The target was polyhydroxyalkanoic acid synthase from Rhodospirillales.

Target sequence: MPKPLTLSIPHSLGRAEARRRLVDGMGEARARLSALSASVEESWTGDRLEFRVVALAQTIAGHIDVLDDSVEMEVRLPWALALLADRIRSKVTRQGTLMLEKK

Starting binder: DEELEFLKSPKLRRFFYRFMARVILQIIAPAYAALFGDEAVEFLYSEEESEEELEEFAEELEKKAKKKGLSEEQRETLRAMAEQIRAFINQ

Predicted structure:
Amino acid sequence: MPKPLTLSIPHSLGRAEARRRLVDGMGEARARLSALSASVEESWTGDRLEFRVVALAQTIAGHIDVLDDSVEMEVRLPWALALLADRIRSKVTRQGTLMLEKK
Amino acid sequence: DEELEFLKSPKLRRFFYRFMARVILQIIAPAYAALFGDEAVEFLYSEEESEEELEEFAEELEKKAKKKGLSEEQRETLRAMAEQIRAFINQ
Repeated sequence: MPKPLTLSIPHSLGRAEARRRLVDGMGEARARLSALSASVEESWTGDRLEFRVVALAQTIAGHIDVLDDSVEMEVRLPWALALLADRIRSKVTRQGTLMLEKK
Repeated sequence: DEELEFLKSPKLRRFFYRFMARVILQIIAPAYAALFGDEAVEFLYSEEESEEELEEFAEELEKKAKKKGLSEEQRETLRAMAEQIRAFINQ
């Protein structure tokens, strides 16, 4: 089994505000994923969002946990997509660093 | 080796990974937008496939689906993938 893509994104918004913003963003994400012809299942259990997305016969599942000072993501990729985990992690980590350096 | 045999083609592999990377980034984007704003997610969408590239992707999948030596399951998978790409183009 390939190692899942895990991301830890710190924040100072507090859990309630971070969750509210994430709920809003998921609506837009569903629309964009549907435009890519992906099927999307998502559900909240407390402060955990569980998701299952299928596109081009590949199932991508995982969860997002909203904590007081961070958002923790786990994205489980099928074997065919294992190479993407490190590249995506590097890309989004670099972007997060750049955003923090702006201020 | 038989699960994603079409990935032995460098062209199909390149198209497949580019498209799936976009799918994965769309899953991640809400967390980044929530924490860093909509500006932060703009970079996630900077490498979109052109309609011409997507049409070529669909055509190559359809050609691959017609080659001899594939199981019916493999054939159905390739056809379904091509249909999904064509649906995306027509939106």

Every structure and outcome here came from computational prediction, and none was measured in an experiment.

## Mutant 1

The starting binder, our first parent, received p.Tyr32Trp, p.Phe88His and p.Gln91Asn. Tyr32 had touched target Ile9 and Val92, hydrogen-bonding to the latter's backbone. Phe88 had met target Ala35 and Leu36, and Gln91 had bonded to Ala35's backbone.

The mutant ranked worse. Tryptophan shifted toward target Gln95 and Gly96 without the backbone bond, and the other two residues lost steady contact. Either loss could have been responsible.

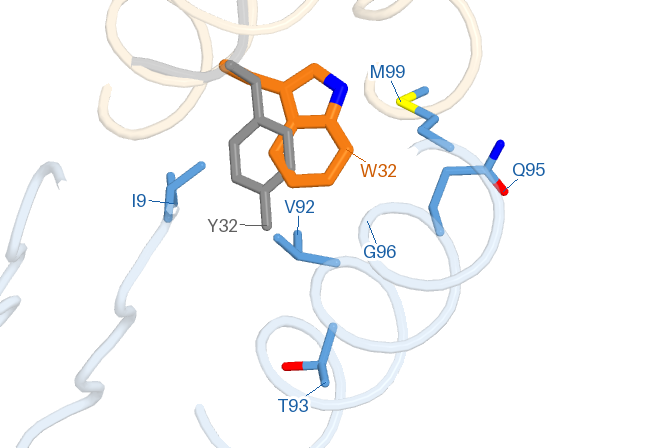
The p.Tyr32Trp site, with the old side chain gray, the new one orange, and target residues, including Ile9, Val92 and Gln95, blue. Throughout, dashed lines are the polar contacts of just the one model drawn; the discussion ignores those that don't recur across predictions.

## Mutant 2

Next came p.Tyr17Glu, p.Met20Asp and p.Ala40Pro. Tyr17 had rested against target Leu81 and Leu84, Met20 against Ala55, Leu56, Gln58 and Leu81, and Ala40's backbone had bonded to target Gln95.

Predicted affinity decreased sharply, and the binder could not be placed reliably. Burying two carboxylates against leucines was probably costly, and proline may have disturbed the binder's second helix.

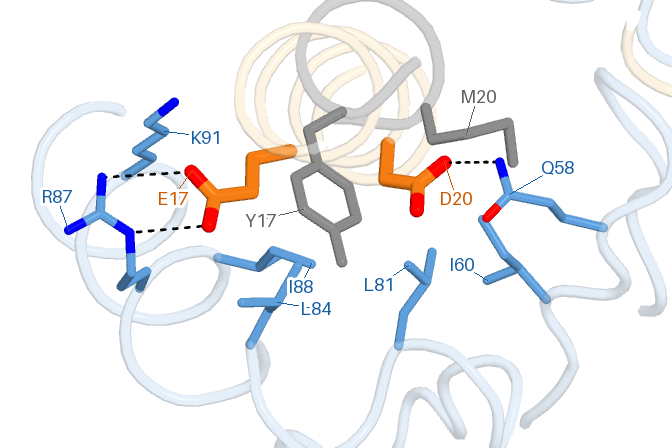
Mutations p.Met20Asp and p.Tyr17Glu, with target Gln58, Leu81 and Leu84.

## Mutant 3

In the binder's first helix, p.Ile24Ala and p.Leu35Phe replaced an isoleucine touching target Ile60, Leu77 and Ile88 and a leucine touching target Ile9, His11 and Val71.

This pair came out behind in the prediction. Alanine hardly reached target Ile60 and Ile88, while phenylalanine lay against Pro10 and His11. The shortened side chain likely left a hydrophobic hollow underfilled.

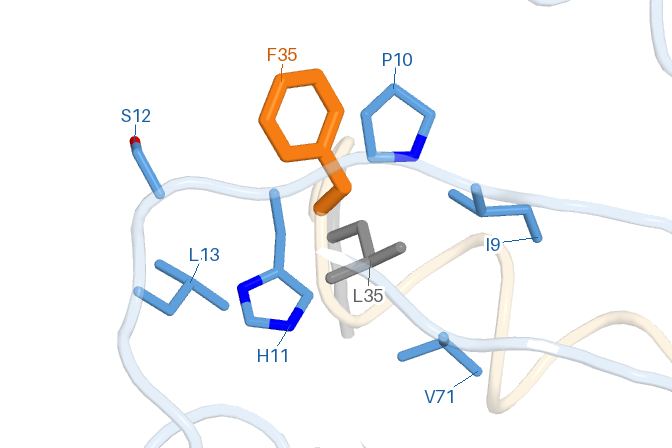
Mutation p.Leu35Phe, with target Ile9, Pro10 and His11.

## Mutant 4

Here p.Tyr32Asn and p.Ala34Pro accompanied p.Glu39Val. Tyr32 had bonded to target Val92 and Ala34's backbone to target Arg21, whereas Glu39 had no consistent partner.

The result ranked far worse, with no dependable structure of the complex. Losing the aromatic ring and straining the helix with proline were both plausible causes.

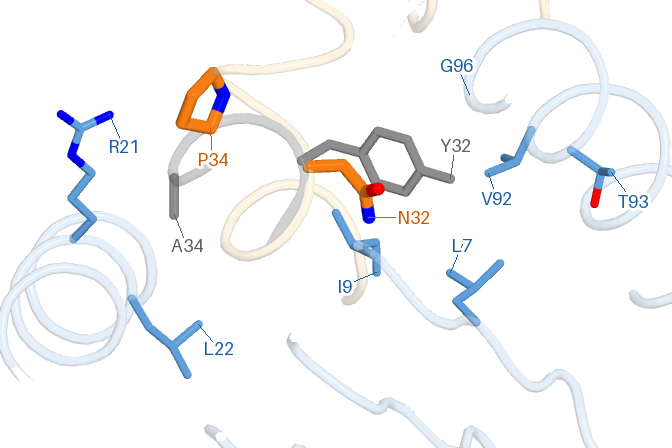
Mutations p.Tyr32Asn and p.Ala34Pro, with target Ile9, Arg21 and Val92.

## Mutant 5

With p.Ile24His and p.Tyr45Phe, the changes fell on the isoleucine facing target Ile60, Leu77 and Ile88 and a tyrosine hydrogen-bonded to target Arg32.

The prediction put this mutant far behind and left its placement uncertain. Polar histidine probably suited that oily patch poorly, and phenylalanine lacked the hydroxyl for bonding to arginine.

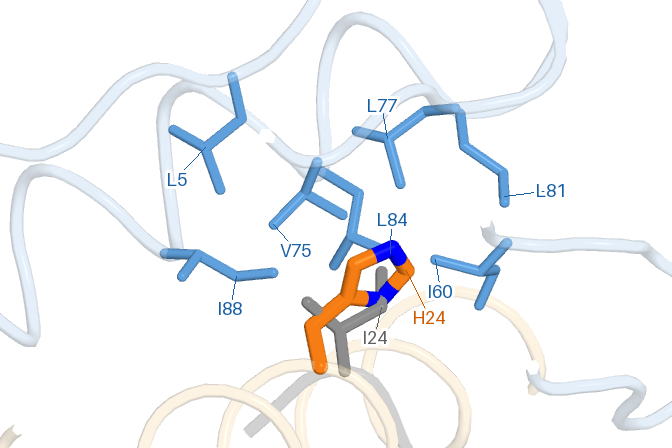
Mutation p.Ile24His, with target Ile60, Leu77 and Ile88.

## Mutant 6

This mutant combined p.Leu35Met, p.Glu39Asp and p.Gln84Leu. Leu35 had touched target Ile9, His11 and Val71, Glu39 nothing steadily, and Gln84 had hydrogen-bonded with target Ser37 and Leu56.

Predicted affinity decreased. No trustworthy contacts emerged, but leucine's side chain could not have bonded to the target's Leu56 backbone, which may have contributed.

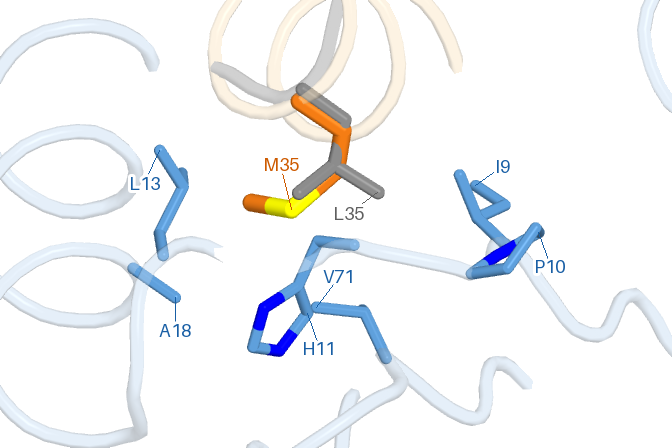
Mutation p.Leu35Met, with target Ile9, His11 and Val71.

## Mutant 7

Three side chains shrank through p.Phe16Leu, p.Leu35Ala and p.Phe43Leu. On the target, the first had covered Leu56, Gln58 and Leu81, the second Ile9, His11 and Val71, and the third Lys91 and Gln95.

The mutant ranked worse, and its docking was unresolved. Removing nonpolar surface from three patches at once was the likely cost.

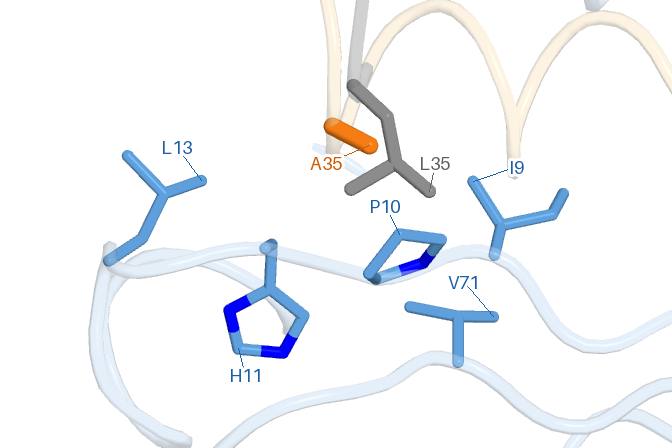
Mutation p.Leu35Ala, with target Ile9, His11 and Val71.

## Mutant 8

The parent then received p.Ala34Asn, at the alanine beside target Arg21, and p.Phe43Trp, at the ring lying against target Lys91 and Gln95.

Predicted affinity decreased. Asparagine kept the backbone bond to target Arg21, and tryptophan added contact with target Val92 and a bond to Gln95. However, binder Tyr32 lost its hydrogen bond and binder Phe36 left target Gly96, suggesting that the larger ring crowded its neighbours.

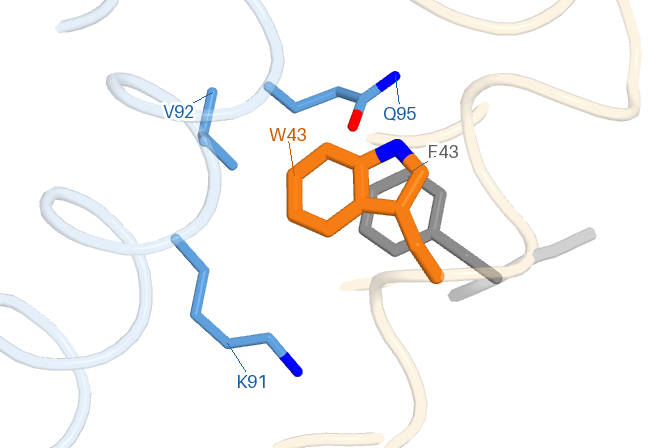
Mutation p.Phe43Trp, with target Lys91, Val92 and Gln95.

## Mutant 9

Midway along the first helix, p.Arg22Gln and p.Leu25Ile altered residues that had leaned on target Leu36 and Lys91, respectively.

The mutant came out behind in the prediction. Both replacements only grazed those partners, so side-chain reach and shape seemed to matter even in modest substitutions.

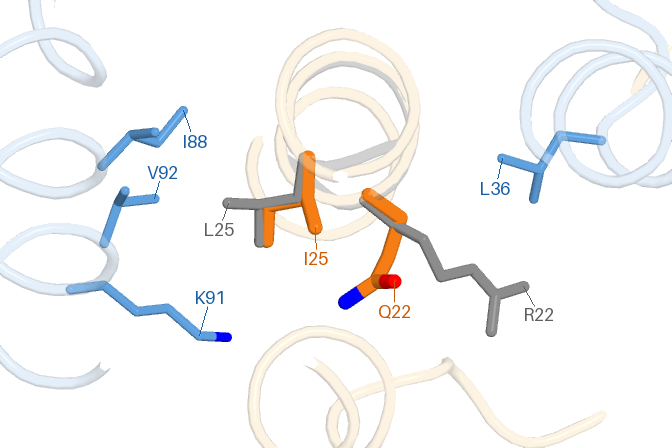
Mutations p.Leu25Ile and p.Arg22Gln, with target Leu36 and Lys91.

## Mutant 10

Two rings changed with p.Phe19Asp and p.Phe43Tyr. Phe19 had sat against target Leu36 and Leu56, and Phe43 against target Lys91 and Gln95.

A large decrease in predicted affinity followed, without a reliable arrangement of the chains. A charge between two leucines seemed the likelier culprit, though the added hydroxyl was not tested alone.

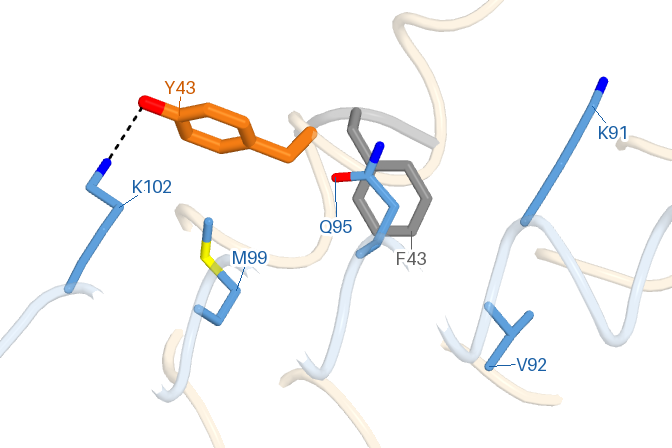
Mutation p.Phe43Tyr, with target Lys91, Val92 and Gln95.

## Mutant 11

Next were p.Pro30Met and p.Leu35Ile. The proline had met target Gly25, Met26 and Ala29, and the leucine target Ile9, His11 and Val71.

The ranking was essentially unchanged, so the starting binder remained the parent. Methionine kept proline's partners, and isoleucine added target Leu13, Ala18 and a backbone bond to Arg21. Binder Tyr32 and Ala34 lost their hydrogen bonds, perhaps cancelling those gains.

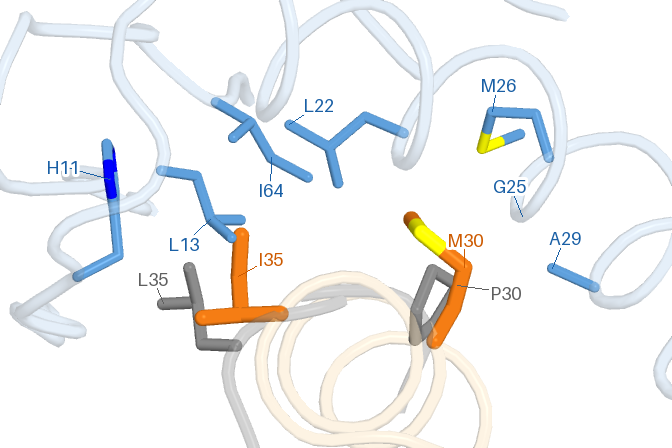
Mutations p.Leu35Ile and p.Pro30Met, with target His11, Leu13, Met26 and Ala29.

## Mutant 12

This mutant paired p.Ala31Val with p.Tyr45His. Ala31 had only brushed target Ile9, Leu22, Val71 and Met73, while Tyr45 had bonded to target Arg32.

It ranked better, and both mutations were carried forward. Valine settled against target Ile64 and Val71, histidine had no steady partner, and binder Glu47 gained a salt bridge to target Arg87. Filling spare hydrophobic space plausibly helped, although neither mutation was isolated.

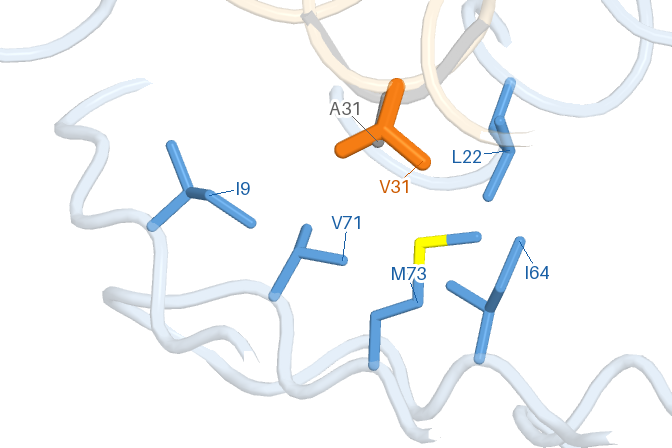
Mutation p.Ala31Val, with target Leu22, Ile64 and Val71.

## Mutant 13

The new parent received p.Phe16Lys, p.Tyr17Phe and p.Phe36Trp. Phe16 had touched target Leu56, Gln58 and Leu81, Tyr17 had bonded to the target's Ala80 backbone, and Phe36 had covered target Ile9, Met99 and Leu100.

This combination came out far behind in the prediction. Lysine retained only target Gln58, and phenylalanine only target Leu84. Tryptophan bonded to the target's Pro10 backbone, apparently too little to offset the lost hydrophobic contacts and tyrosine bond.

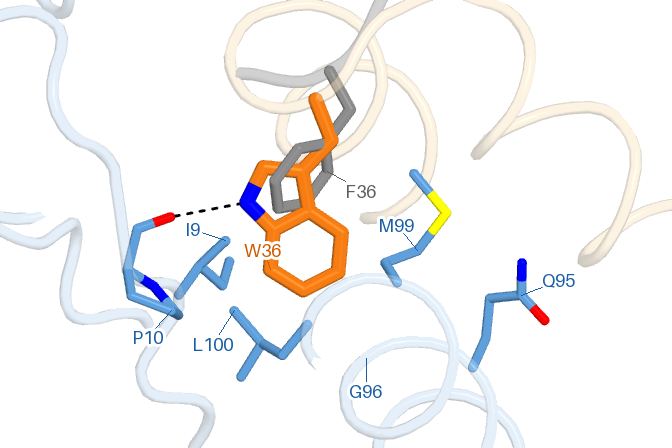
Mutation p.Phe36Trp, with target Ile9, Pro10 and Met99.

## Mutant 14

With p.Phe19Trp and p.Ile24Tyr, larger residues replaced the phenylalanine on target Leu36 and Leu56 and the isoleucine on target Ile60, Leu77 and Ile88.

Predicted affinity decreased steeply, and the binding geometry was uncertain. One or both sites probably lacked room for the extra bulk.

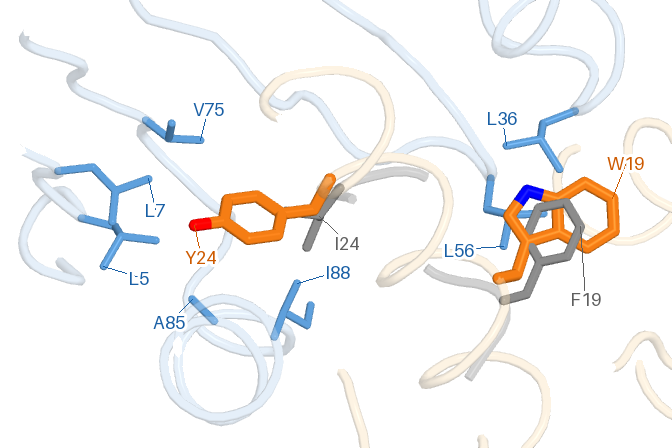
Mutations p.Ile24Tyr and p.Phe19Trp, with target Leu36, Leu56 and Ile88.

## Mutant 15

Then came p.Ile27Tyr, p.Val31Gly and p.Ala34Trp, along one helical face. On the target, the isoleucine had contacted Leu33, Phe51, Val53 and Ile60, the valine Ile64 and Val71, and the alanine Arg21.

The mutant ranked far worse and yielded no convincing complex. The large rings may have clashed, while glycine probably left a gap and loosened the helix.

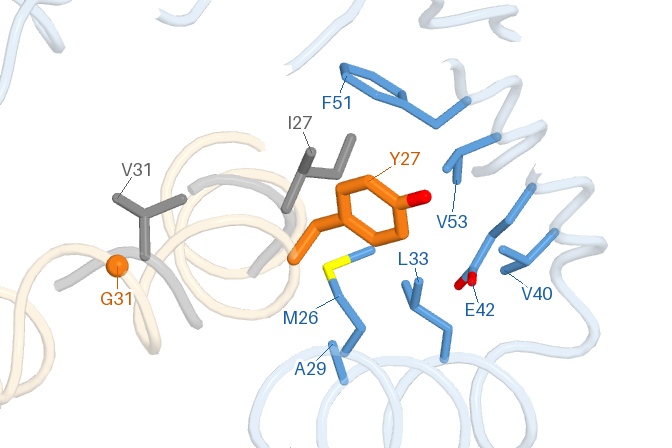
Mutations p.Ile27Tyr and p.Val31Gly, with target Leu33, Phe51 and Val53.

## Mutant 16

Here p.Ala34Gly joined p.Gln84Met. Ala34 had rested on target Arg21, and Gln84 had hydrogen-bonded with target Ser37 and Leu56.

The prediction placed this pair behind the parent. Glycine kept only the backbone bond to target Arg21, and methionine touched target Ala55 and Leu56 without hydrogen bonds. Either the missing methyl group or the lost polar contacts could have explained it.

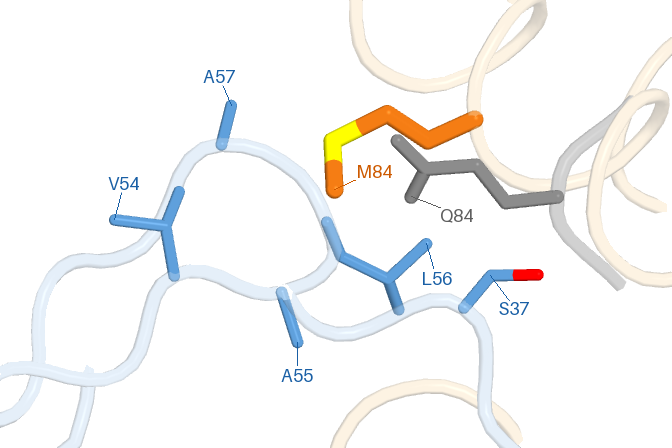
Mutation p.Gln84Met, with target Ser37, Ala55 and Leu56.

## Mutant 17

This mutant carried p.Tyr32Asn, p.Ala34Val and p.Ile85Leu. Tyr32 had spanned target Ile9, Val92, Gln95 and Gly96, Ala34 had bonded to target Arg21, and Ile85 had touched target Leu56.

Predicted affinity decreased greatly. Asparagine and leucine made only faint contact, while valine exchanged target Arg21 for His11, Ala18, Leu22 and Val71. As in mutant 4, the missing tyrosine ring was a suspect, but binder Ala34 had changed both times too.

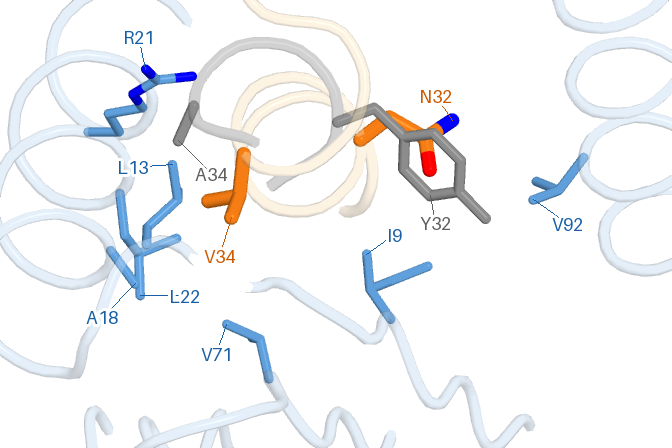
Mutations p.Ala34Val and p.Tyr32Asn, with target Ile9, Arg21 and Val92.

## Mutant 18

The parent next took p.Ala21Leu, p.Gln84Glu and p.Phe88Val. Ala21 had touched target Leu84, Gln84 target Ser37 and Leu56, and Phe88 target Ala35 and Leu36.

This mutant came out far ahead in the prediction and became the parent, with all three mutations. Leucine reached target Arg87 and Ile88, glutamate retained a bond to the target's Leu56 backbone, and valine met target Leu36 and Ser37. Leucine's longer nonpolar reach offered one explanation, but the credit could not be divided.

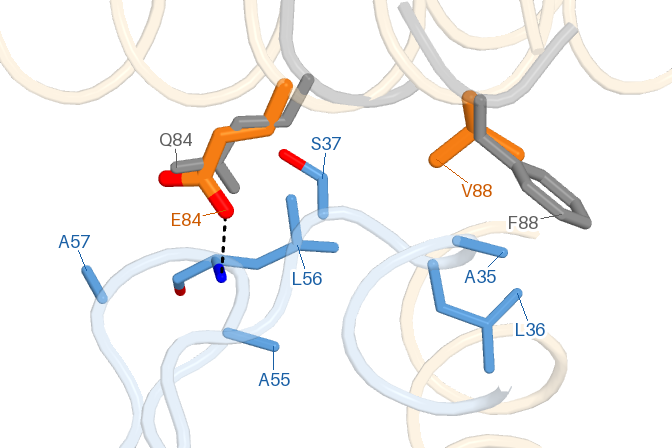
Mutations p.Gln84Glu and p.Phe88Val, with target Leu36, Ser37 and Leu56.

## Mutant 19

Back in the first helix came p.Gln26Asn, p.Pro30Ser and p.Leu35Phe. Gln26 had contacted target Arg32 and Leu33, Pro30 target Met26 and Ala29, and Leu35 target Ile9, His11 and Val71.

The mutant ranked about level, and the parent was kept. Asparagine met target Arg32 and Leu36, and serine bonded to that arginine. Phenylalanine reached target Leu13, Ala18 and Leu22 and took over target Arg21 from binder Ala34, apparently an even trade.

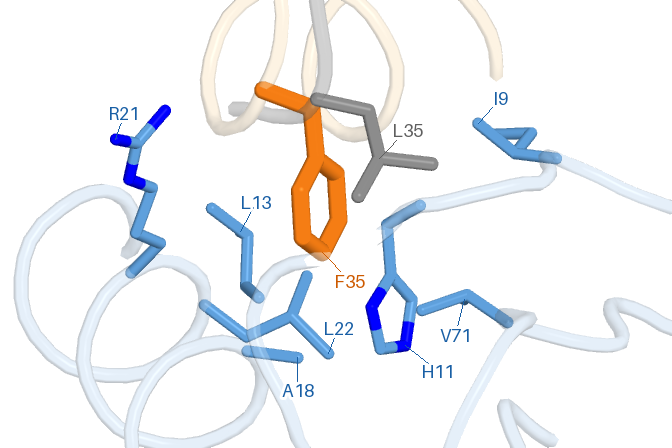
Mutation p.Leu35Phe, with target Leu13, Ala18, Arg21 and Leu22.

## What the predictions favored

The best design was mutant 18, which ranked far better than the start and carried p.Ala21Leu, p.Ala31Val, p.Tyr45His, p.Gln84Glu and p.Phe88Val.

Final binder: DEELEFLKSPKLRRFFYRFMLRVILQIIAPVYAALFGDEAVEFLHSEEESEEELEEFAEELEKKAKKKGLSEEQRETLRAMAEEIRAVINQ

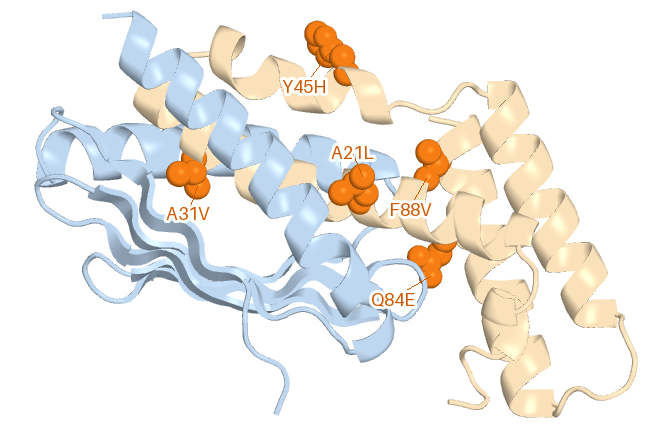
The whole final complex, with the target pale blue, the binder pale orange and side chains differing from the start as orange spheres.

Because mutations always came in groups, the preferences at single positions remained inferences. The predictions favored a largely hydrophobic first helix on the binder, with aromatic Phe16, Tyr17 and Phe19 and nonpolar Met20 against the target's leucines, and Ile24 and Ile27 around target Ile60. Binder Tyr32 supplied both a ring and a hydrogen bond to the target's backbone. Both improvements included enlarging an alanine to an aliphatic residue, giving binder Leu21 and Val31.

Elsewhere on the binder, the predictions favored alanine at 34, phenylalanine at 43 and a hydrogen-bonding side chain at 84. Position 30 tolerated methionine or serine, and 35 isoleucine or phenylalanine, in some combinations. What they disfavored was charge at 16, 17, 19 or 20, a tiny or aromatic residue at 24, and new contacts gained by giving up established ones.